Interviewer: A binder must pay for every polar group it strips of water, while covering enough greasy surface to hold on. How can a 71-residue minibinder manage that against a HutD-family protein from Aeromonadaceae?

The target is: MATRLGPSNFIYMPWKNGGGVTRELYRLPGEPGTDFGLRVSMARVGQSGPFSFFPGIDRILMLVDGAGFELDMNGSKQTLDTPFVPMAFSGEEAVRCRLLNGECLDFNVMSDRRWGRAGVQVHELAPGQIYRCNSVTPRLLYRHSTGQSAEPELWVLAPGDSLDLAADEQGSILVDITLYPLNGA

The starting binder is: MRQRLRILGFRTPDGERRYRAEVQDLDDPEEIYYVSQAAAGDGEPPPDVTEEQLERILAAFPDAETVEEEE

Here is the predicted structure of the unmutated complex.
Amino acid sequence: MATRLGPSNFIYMPWKNGGGVTRELYRLPGEPGTDFGLRVSMARVGQSGPFSFFPGIDRILMLVDGAGFELDMNGSKQTLDTPFVPMAFSGEEAVRCRLLNGECLDFNVMSDRRWGRAGVQVHELAPGQIYRCNSVTPRLLYRHSTGQSAEPELWVLAPGDSLDLAADEQGSILVDITLYPLNGA
Amino acid sequence: MRQRLRILGFRTPDGERRYRAEVQDLDDPEEIYYVSQAAAGDGEPPPDVTEEQLERILAAFPDAETVEEEE
Repeated sequence: MATRLGPSNFIYMPWKNGGGVTRELYRLPGEPGTDFGLRVSMARVGQSGPFSFFPGIDRILMLVDGAGFELDMNGSKQTLDTPFVPMAFSGEEAVRCRLLNGECLDFNVMSDRRWGRAGVQVHELAPGQIYRCNSVTPRLLYRHSTGQSAEPELWVLAPGDSLDLAADEQGSILVDITLYPLNGA
Repeated sequence: MRQRLRILGFRTPDGERRYRAEVQDLDDPEEIYYVSQAAAGDGEPPPDVTEEQLERILAAFPDAETVEEEE
């Protein structure tokens, strides 16, 4: 049975330095000695600066809101200025972030390589469109509302679960996260 | 880039060893990068790491100049 999570289920973590807030949408445990196996979060980034290194972690990042970022990755510059376009990189990559104009909201999928991997696809759903998922693998489906009327939600699907998910009246963005745990989950 | 990995070790009140790690880009010394295995947002100073997490950090920077200090 697919499990629905809404804003009241998410964990809000103000930063110790006061520079932003992280919203953790979902977390799975990893191998002993690691902090997580998989983590899905959103964060407001209010200042340009270097990203942290996360050795052993694979990352998928995308812009949710704001003018965007320029990311300098070991001298190679990439611009993330279109919402919901995934960019994958390793946590060992040296990344410096420059905000293009004002603060941004980003979406992060982090996976520990000892736990497994994740993949991200984004679907743009027309008003009233039904997305049908019959999951063979573990999945997370994040519905982001593009209008004012619906709250965001995250659906957790175990293997064998199915879900029909309707877009709201203004359409929706669906972030479809496929999980590939190493230990057969 | 040329890197210096700065490790600060300390003990918690219950005697466990913990660490903070930073990487300094020696070609741009104003740029300091935090390093952690613990969950943190981008731009958030990450929490301290355990010795096991530090071993993974050290393995990721094999060519860095390493400076270890004790609080």

Designer: The structures and binding effects here are plausible, but all are computed rather than measured. The starting binder is our reference, and it has no reliable bound pose.

Interviewer: How does M1D, at the binder's N-terminus, compare with it?

Designer: Met1 has no dependable contacts, and the mutant is predicted to bind more weakly. It finds no pose either, so contacts can't explain why.

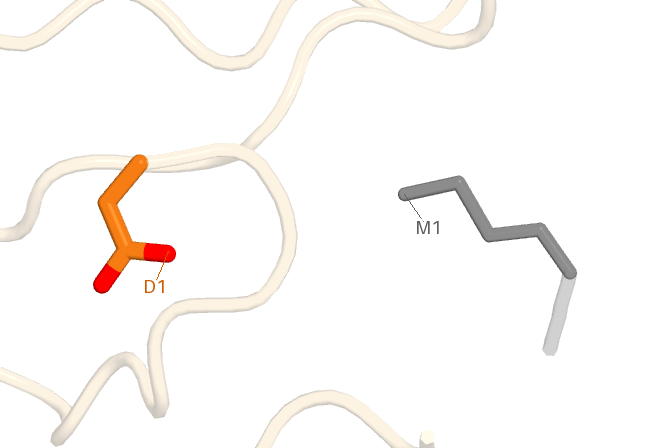
M1D has no target residue near enough to draw; close-ups show old side chains in gray, new ones in orange and target residues in blue. In every panel, a dashed line is a polar contact in that particular model; a bond that most other predictions lack is treated as absent in the text.

Interviewer: Does E31D+Q37N+E52A gain or lose predicted affinity?

Designer: It shortens two loop residues and a helix residue, none with a known partner. The prediction is neither gain nor loss, and the binder remains unplaced.

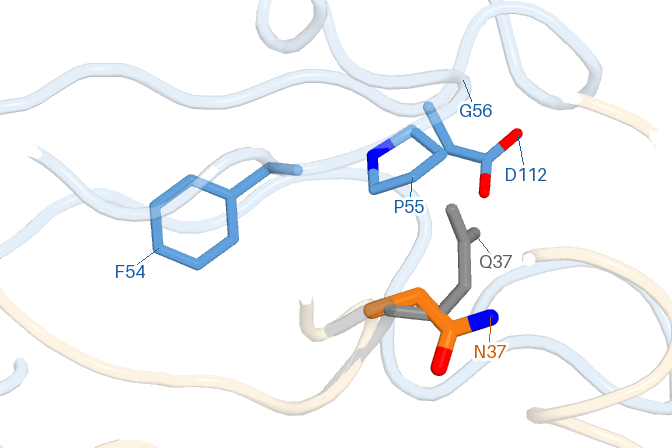
Q37N is shown with target Phe54, Pro55, Gly56 and Asp112.

Interviewer: Does G43D improve modelled binding?

Designer: That puts an acid on a loop glycine with no established contacts. No, it is predicted to be roughly neutral, perhaps because there is no settled interface to disturb.

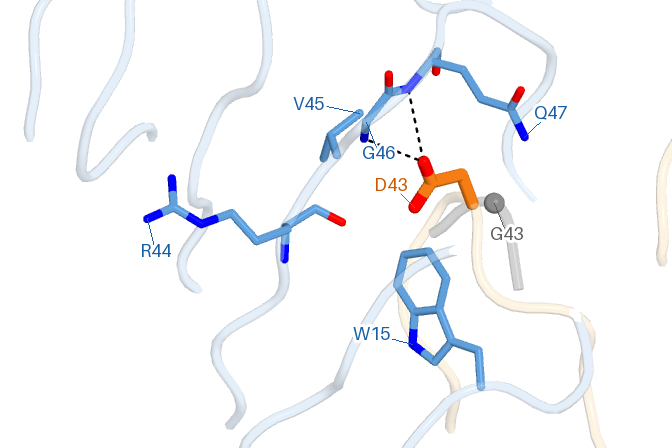
G43D is shown with target Trp15, Arg44, Val45 and Gln47.

Interviewer: Would I regret ordering E31D+Y33W?

Designer: These shorten an acid and enlarge a ring in one unplaced loop. Probably, since predicted binding gets worse. No pose emerges, and neither substitution can be blamed alone.

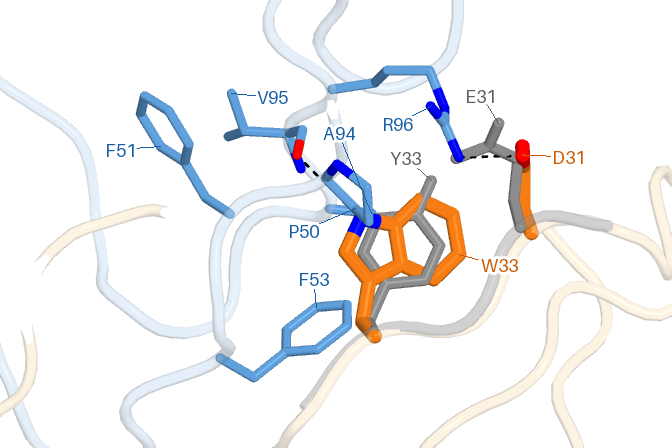
Y33W and E31D are shown with target Pro50, Phe53, Ala94 and Arg96.

Interviewer: Is the target expected to be held less tightly after V35I?

Designer: Binder Val35 is a loop residue with no assignable partner. No, the predicted grip is about equal. Ile35 rests against target Phe53 and Pro55, but its extra carbon apparently adds little.

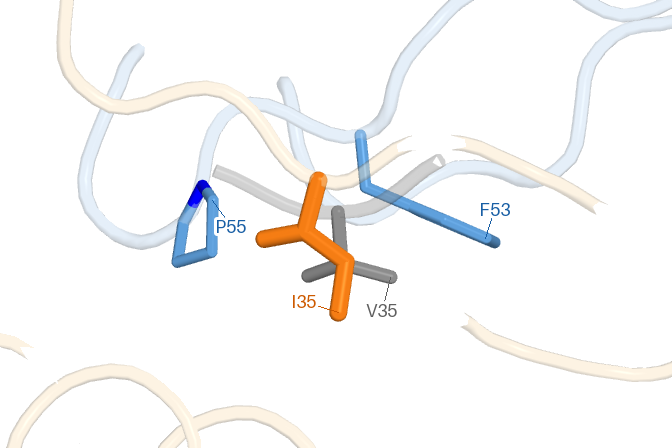
V35I is shown with target Phe53 and Pro55.

Interviewer: True or false: S36P+A39L+F61Y is predicted to bind less tightly than the reference.

Designer: All three are loop positions without reliable contacts. True, it is predicted to bind less tightly. Proline removes a backbone NH, leucine adds bulk and tyrosine adds a hydroxyl, but with no pose I can't say which matters.

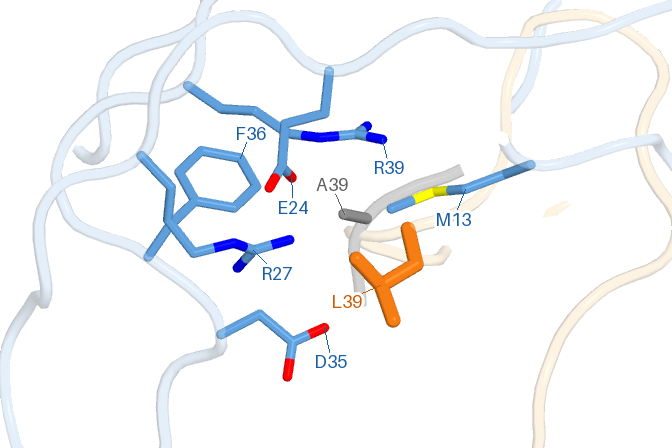
A39L is shown with target Glu24, Asp35, Phe36 and Arg39.

Interviewer: How does E52D compare?

Designer: It shortens Glu52 in the binder's helix, which has no defined partner. The mutant is modelled to bind much as the reference does. Asp52 makes no lasting target contact, which may be why.

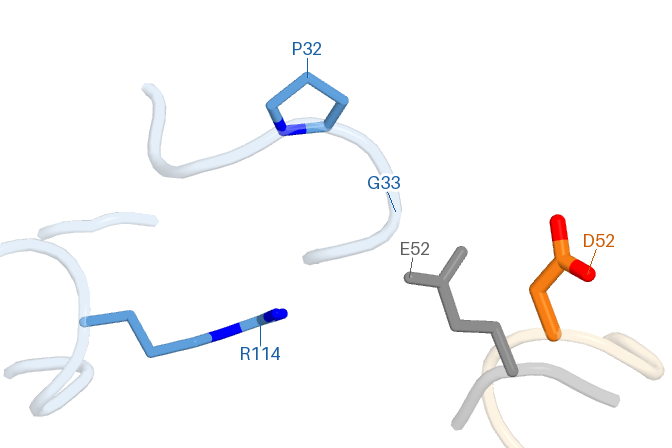
E52D is shown with target Pro32, Gly33 and Arg114.

Interviewer: Is D42H+E44Y+R56Y a gain or a loss?

Designer: Rings replace two loop acids and a helix arginine, none yet placed on the target. It loses predicted affinity, and there is no trustworthy structure to explain it.

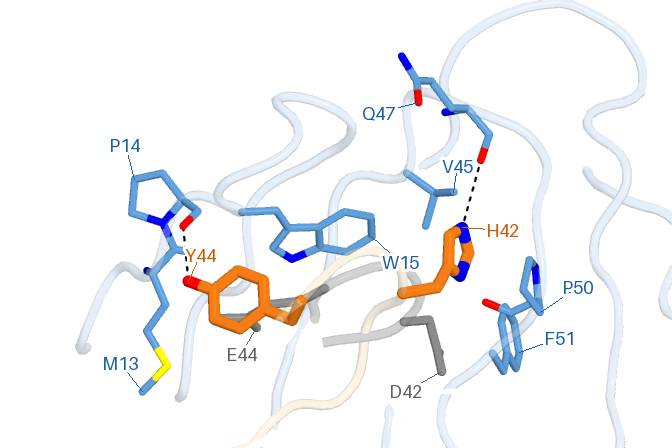
D42H and E44Y are shown with target Met13, Trp15, Pro50 and Phe51.

Interviewer: Does Y33F improve computed binding?

Designer: It removes just the hydroxyl from binder Tyr33, which has no settled contacts. Yes, predicted binding improves greatly, and this becomes the reference. The binder now docks, with Phe33 against target Pro50, Phe53, Ala94 and Arg96. That patch is largely nonpolar, so I infer that burying the hydroxyl there is costly.

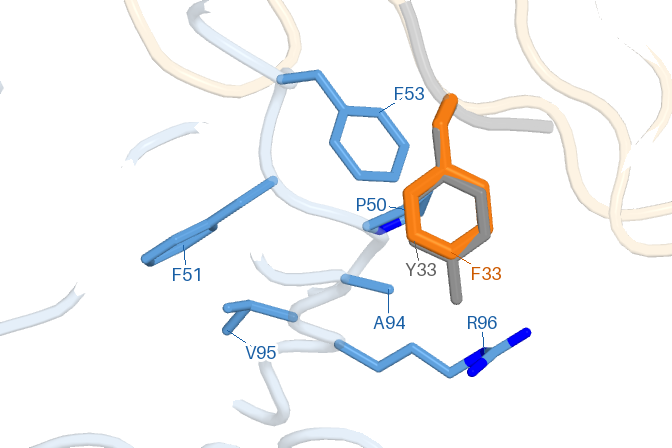
Y33F is shown with target Pro50, Phe53, Ala94 and Arg96.

Interviewer: Would I regret ordering E44M+E52F on top of that?

Designer: Binder Glu44 lies against target Trp15, while Glu52 grazes target Pro32 and Gly33. Probably, as predicted binding gets far worse and the pose dissolves. Both acids become greasy, possibly costing attraction to nearby basic residues, though their effects can't be separated.

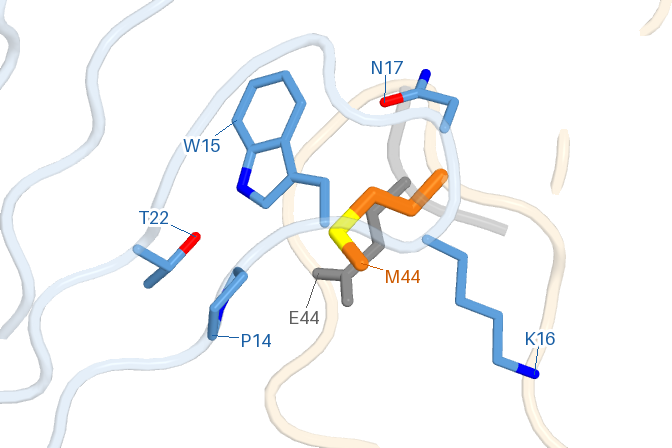
E44M is shown with target Trp15, Lys16 and Asn17.

Interviewer: Is F33W+E44D+Q53M expected to loosen the hold?

Designer: Binder Phe33 occupies that nonpolar patch, Glu44 meets target Trp15, and Gln53 in the helix brushes target Gly33. No, the predicted hold is tighter, so all three carry forward.

Trp33 keeps the ring's contacts and adds target Val95. Asp44 stays on Trp15 and hydrogen-bonds to the target's Lys16 backbone, while Met53 leans on target Thr34. Elsewhere, binder Gln37 gains a bond to the target's Pro55 backbone, and binder Glu31 slips off target Arg96. Any of the substitutions could contribute. Tryptophan fared worse alongside E31D, so its value may depend on its neighbours.

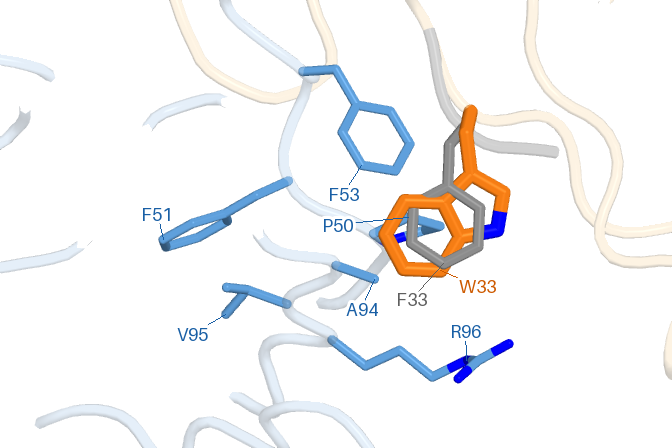
F33W is shown with target Pro50, Phe53, Ala94, Val95 and Arg96.

Interviewer: True or false: Q37L+R56Q is predicted to bind less tightly than this new reference.

Designer: Binder Gln37 hydrogen-bonds to target Asp112 and the backbones of Asp35 and Pro55, and touches Ile57. Binder Arg56 forms a salt bridge with Asp112 and lies against target Thr34 and Arg114, a like charge. False, it is predicted to bind far more tightly and becomes the reference.

Leu37 simply sits against target Pro55, and Gln56 only skims target Gly33 and Arg114. Binder Glu31 returns to target Arg96, and binder Ala39 regains a backbone hydrogen bond to target Asp35. Relief of repulsion, or less polar burial, may outweigh the lost bonds, but neither substitution is tested alone.

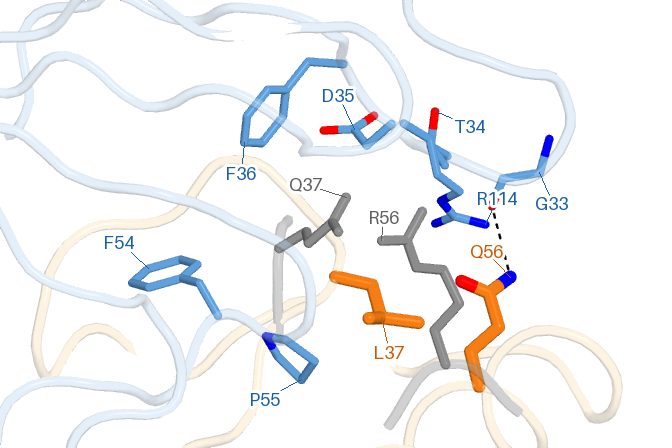
Q37L and R56Q are shown with target Gly33, Asp35, Pro55 and Arg114.

Interviewer: How does I32V+D42E compare?

Designer: Binder Ile32 just reaches target Pro50. Binder Asp42 touches target Phe51, hydrogen-bonds to the Ser52 backbone and forms a salt bridge with Arg59. The mutant is predicted to bind far more weakly, with no reliable pose. I suspect the longer acid can't keep that geometry, although I32V may share the blame.

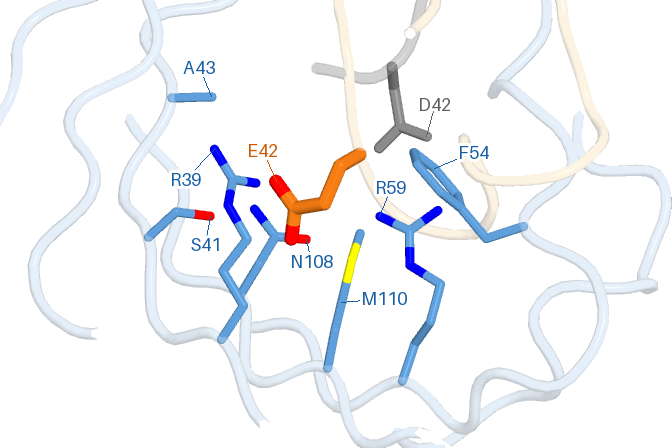
D42E, laid onto the earlier pose, is shown with target Arg39, Phe54, Arg59 and Asn108.

Interviewer: Does G43R gain or lose modelled affinity?

Designer: The backbone of binder Gly43 hydrogen-bonds to target Asn17 and Ser52. Predicted affinity drops sharply. Arg43 keeps the Asn17 bond and reaches target Gly49 and Pro50, but the Ser52 bond goes, as does binder Glu31's packing on target Arg96. A long side chain probably shifts the docked loop. The neutral G43D result comes from an undocked binder, so it says little about room here.

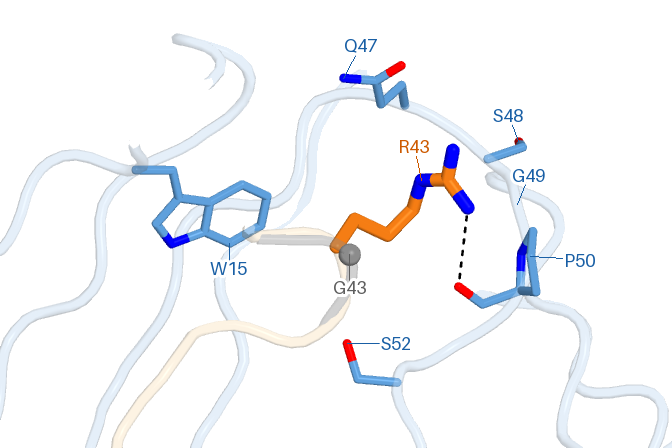
G43R is shown with target Trp15, Gly49, Pro50 and Ser52.

Interviewer: Does M1F+A60R improve predicted binding?

Designer: Binder Met1 lightly contacts target Phe53, Asn74 and Ala94, and Ala60 in the helix sits on target Pro55. No, predicted binding is far worse, and the pose is lost. Arginine may crowd that small nonpolar contact, but the new ring could also interfere.

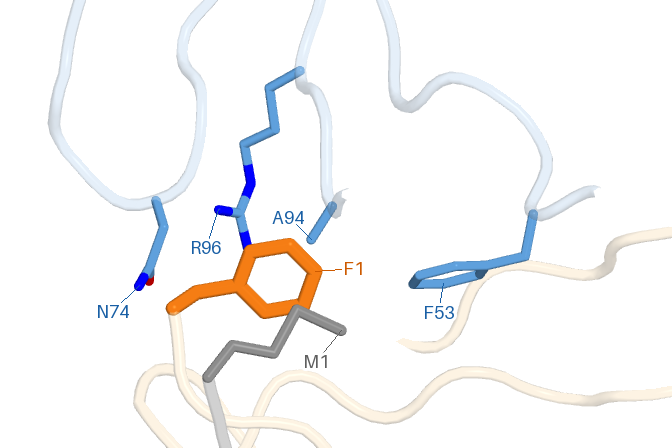
M1F, laid onto the earlier pose, is shown with target Phe53, Asn74, Ala94 and Arg96.

Interviewer: Which design comes out best overall?

Designer: The one carrying Y33W+Q37L+E44D+Q53M+R56Q. It has a confidently modelled interface and is predicted to bind far better than the start.

Its sequence is: MRQRLRILGFRTPDGERRYRAEVQDLDDPEEIWYVSLAAAGDGDPPPDVTEEMLEQILAAFPDAETVEEEE

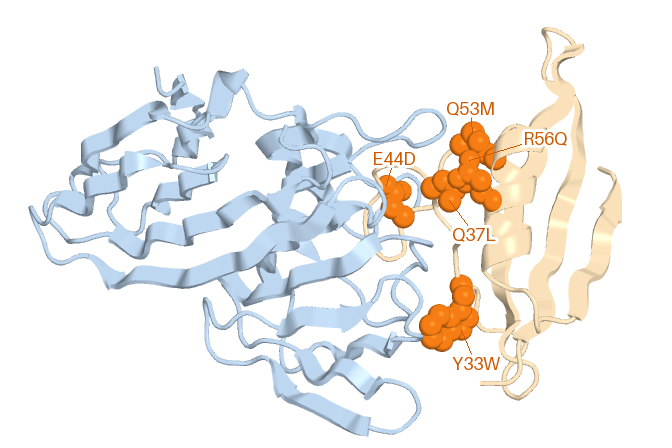
The final complex shows the target in pale blue, the binder in pale orange and side chains changed from the start as orange spheres.

Interviewer: So what does this target want from a binder?

Designer: The predictions favor a ring without a hydroxyl at binder position 33, against target Pro50, Phe53, Ala94 and Arg96. Y33F is the only improvement traced to a single substitution. Nonpolar binder residues Val23, Val35, Leu37, Ala60 and Phe61 cover target Phe53 and Pro55, while the backbones of binder Tyr34 and Ser36 hydrogen-bond to that of Phe53.

Around this core, the models favor acids: binder Asp25 and Glu31 pair with target Arg96, and binder Asp42 with target Arg59. Glycine at binder position 43 and aspartate at 44 suit the fit against target Trp15, Lys16 and Asn17.

The predictions argue against tyrosine at binder position 33 and arginine at 43. More tentatively, since these come from combined substitutions, they disfavor a longer acid at 42, greasy replacements at 44 and 52, added bulk at 1 and 60, and a positive charge at 56 beside target Arg114.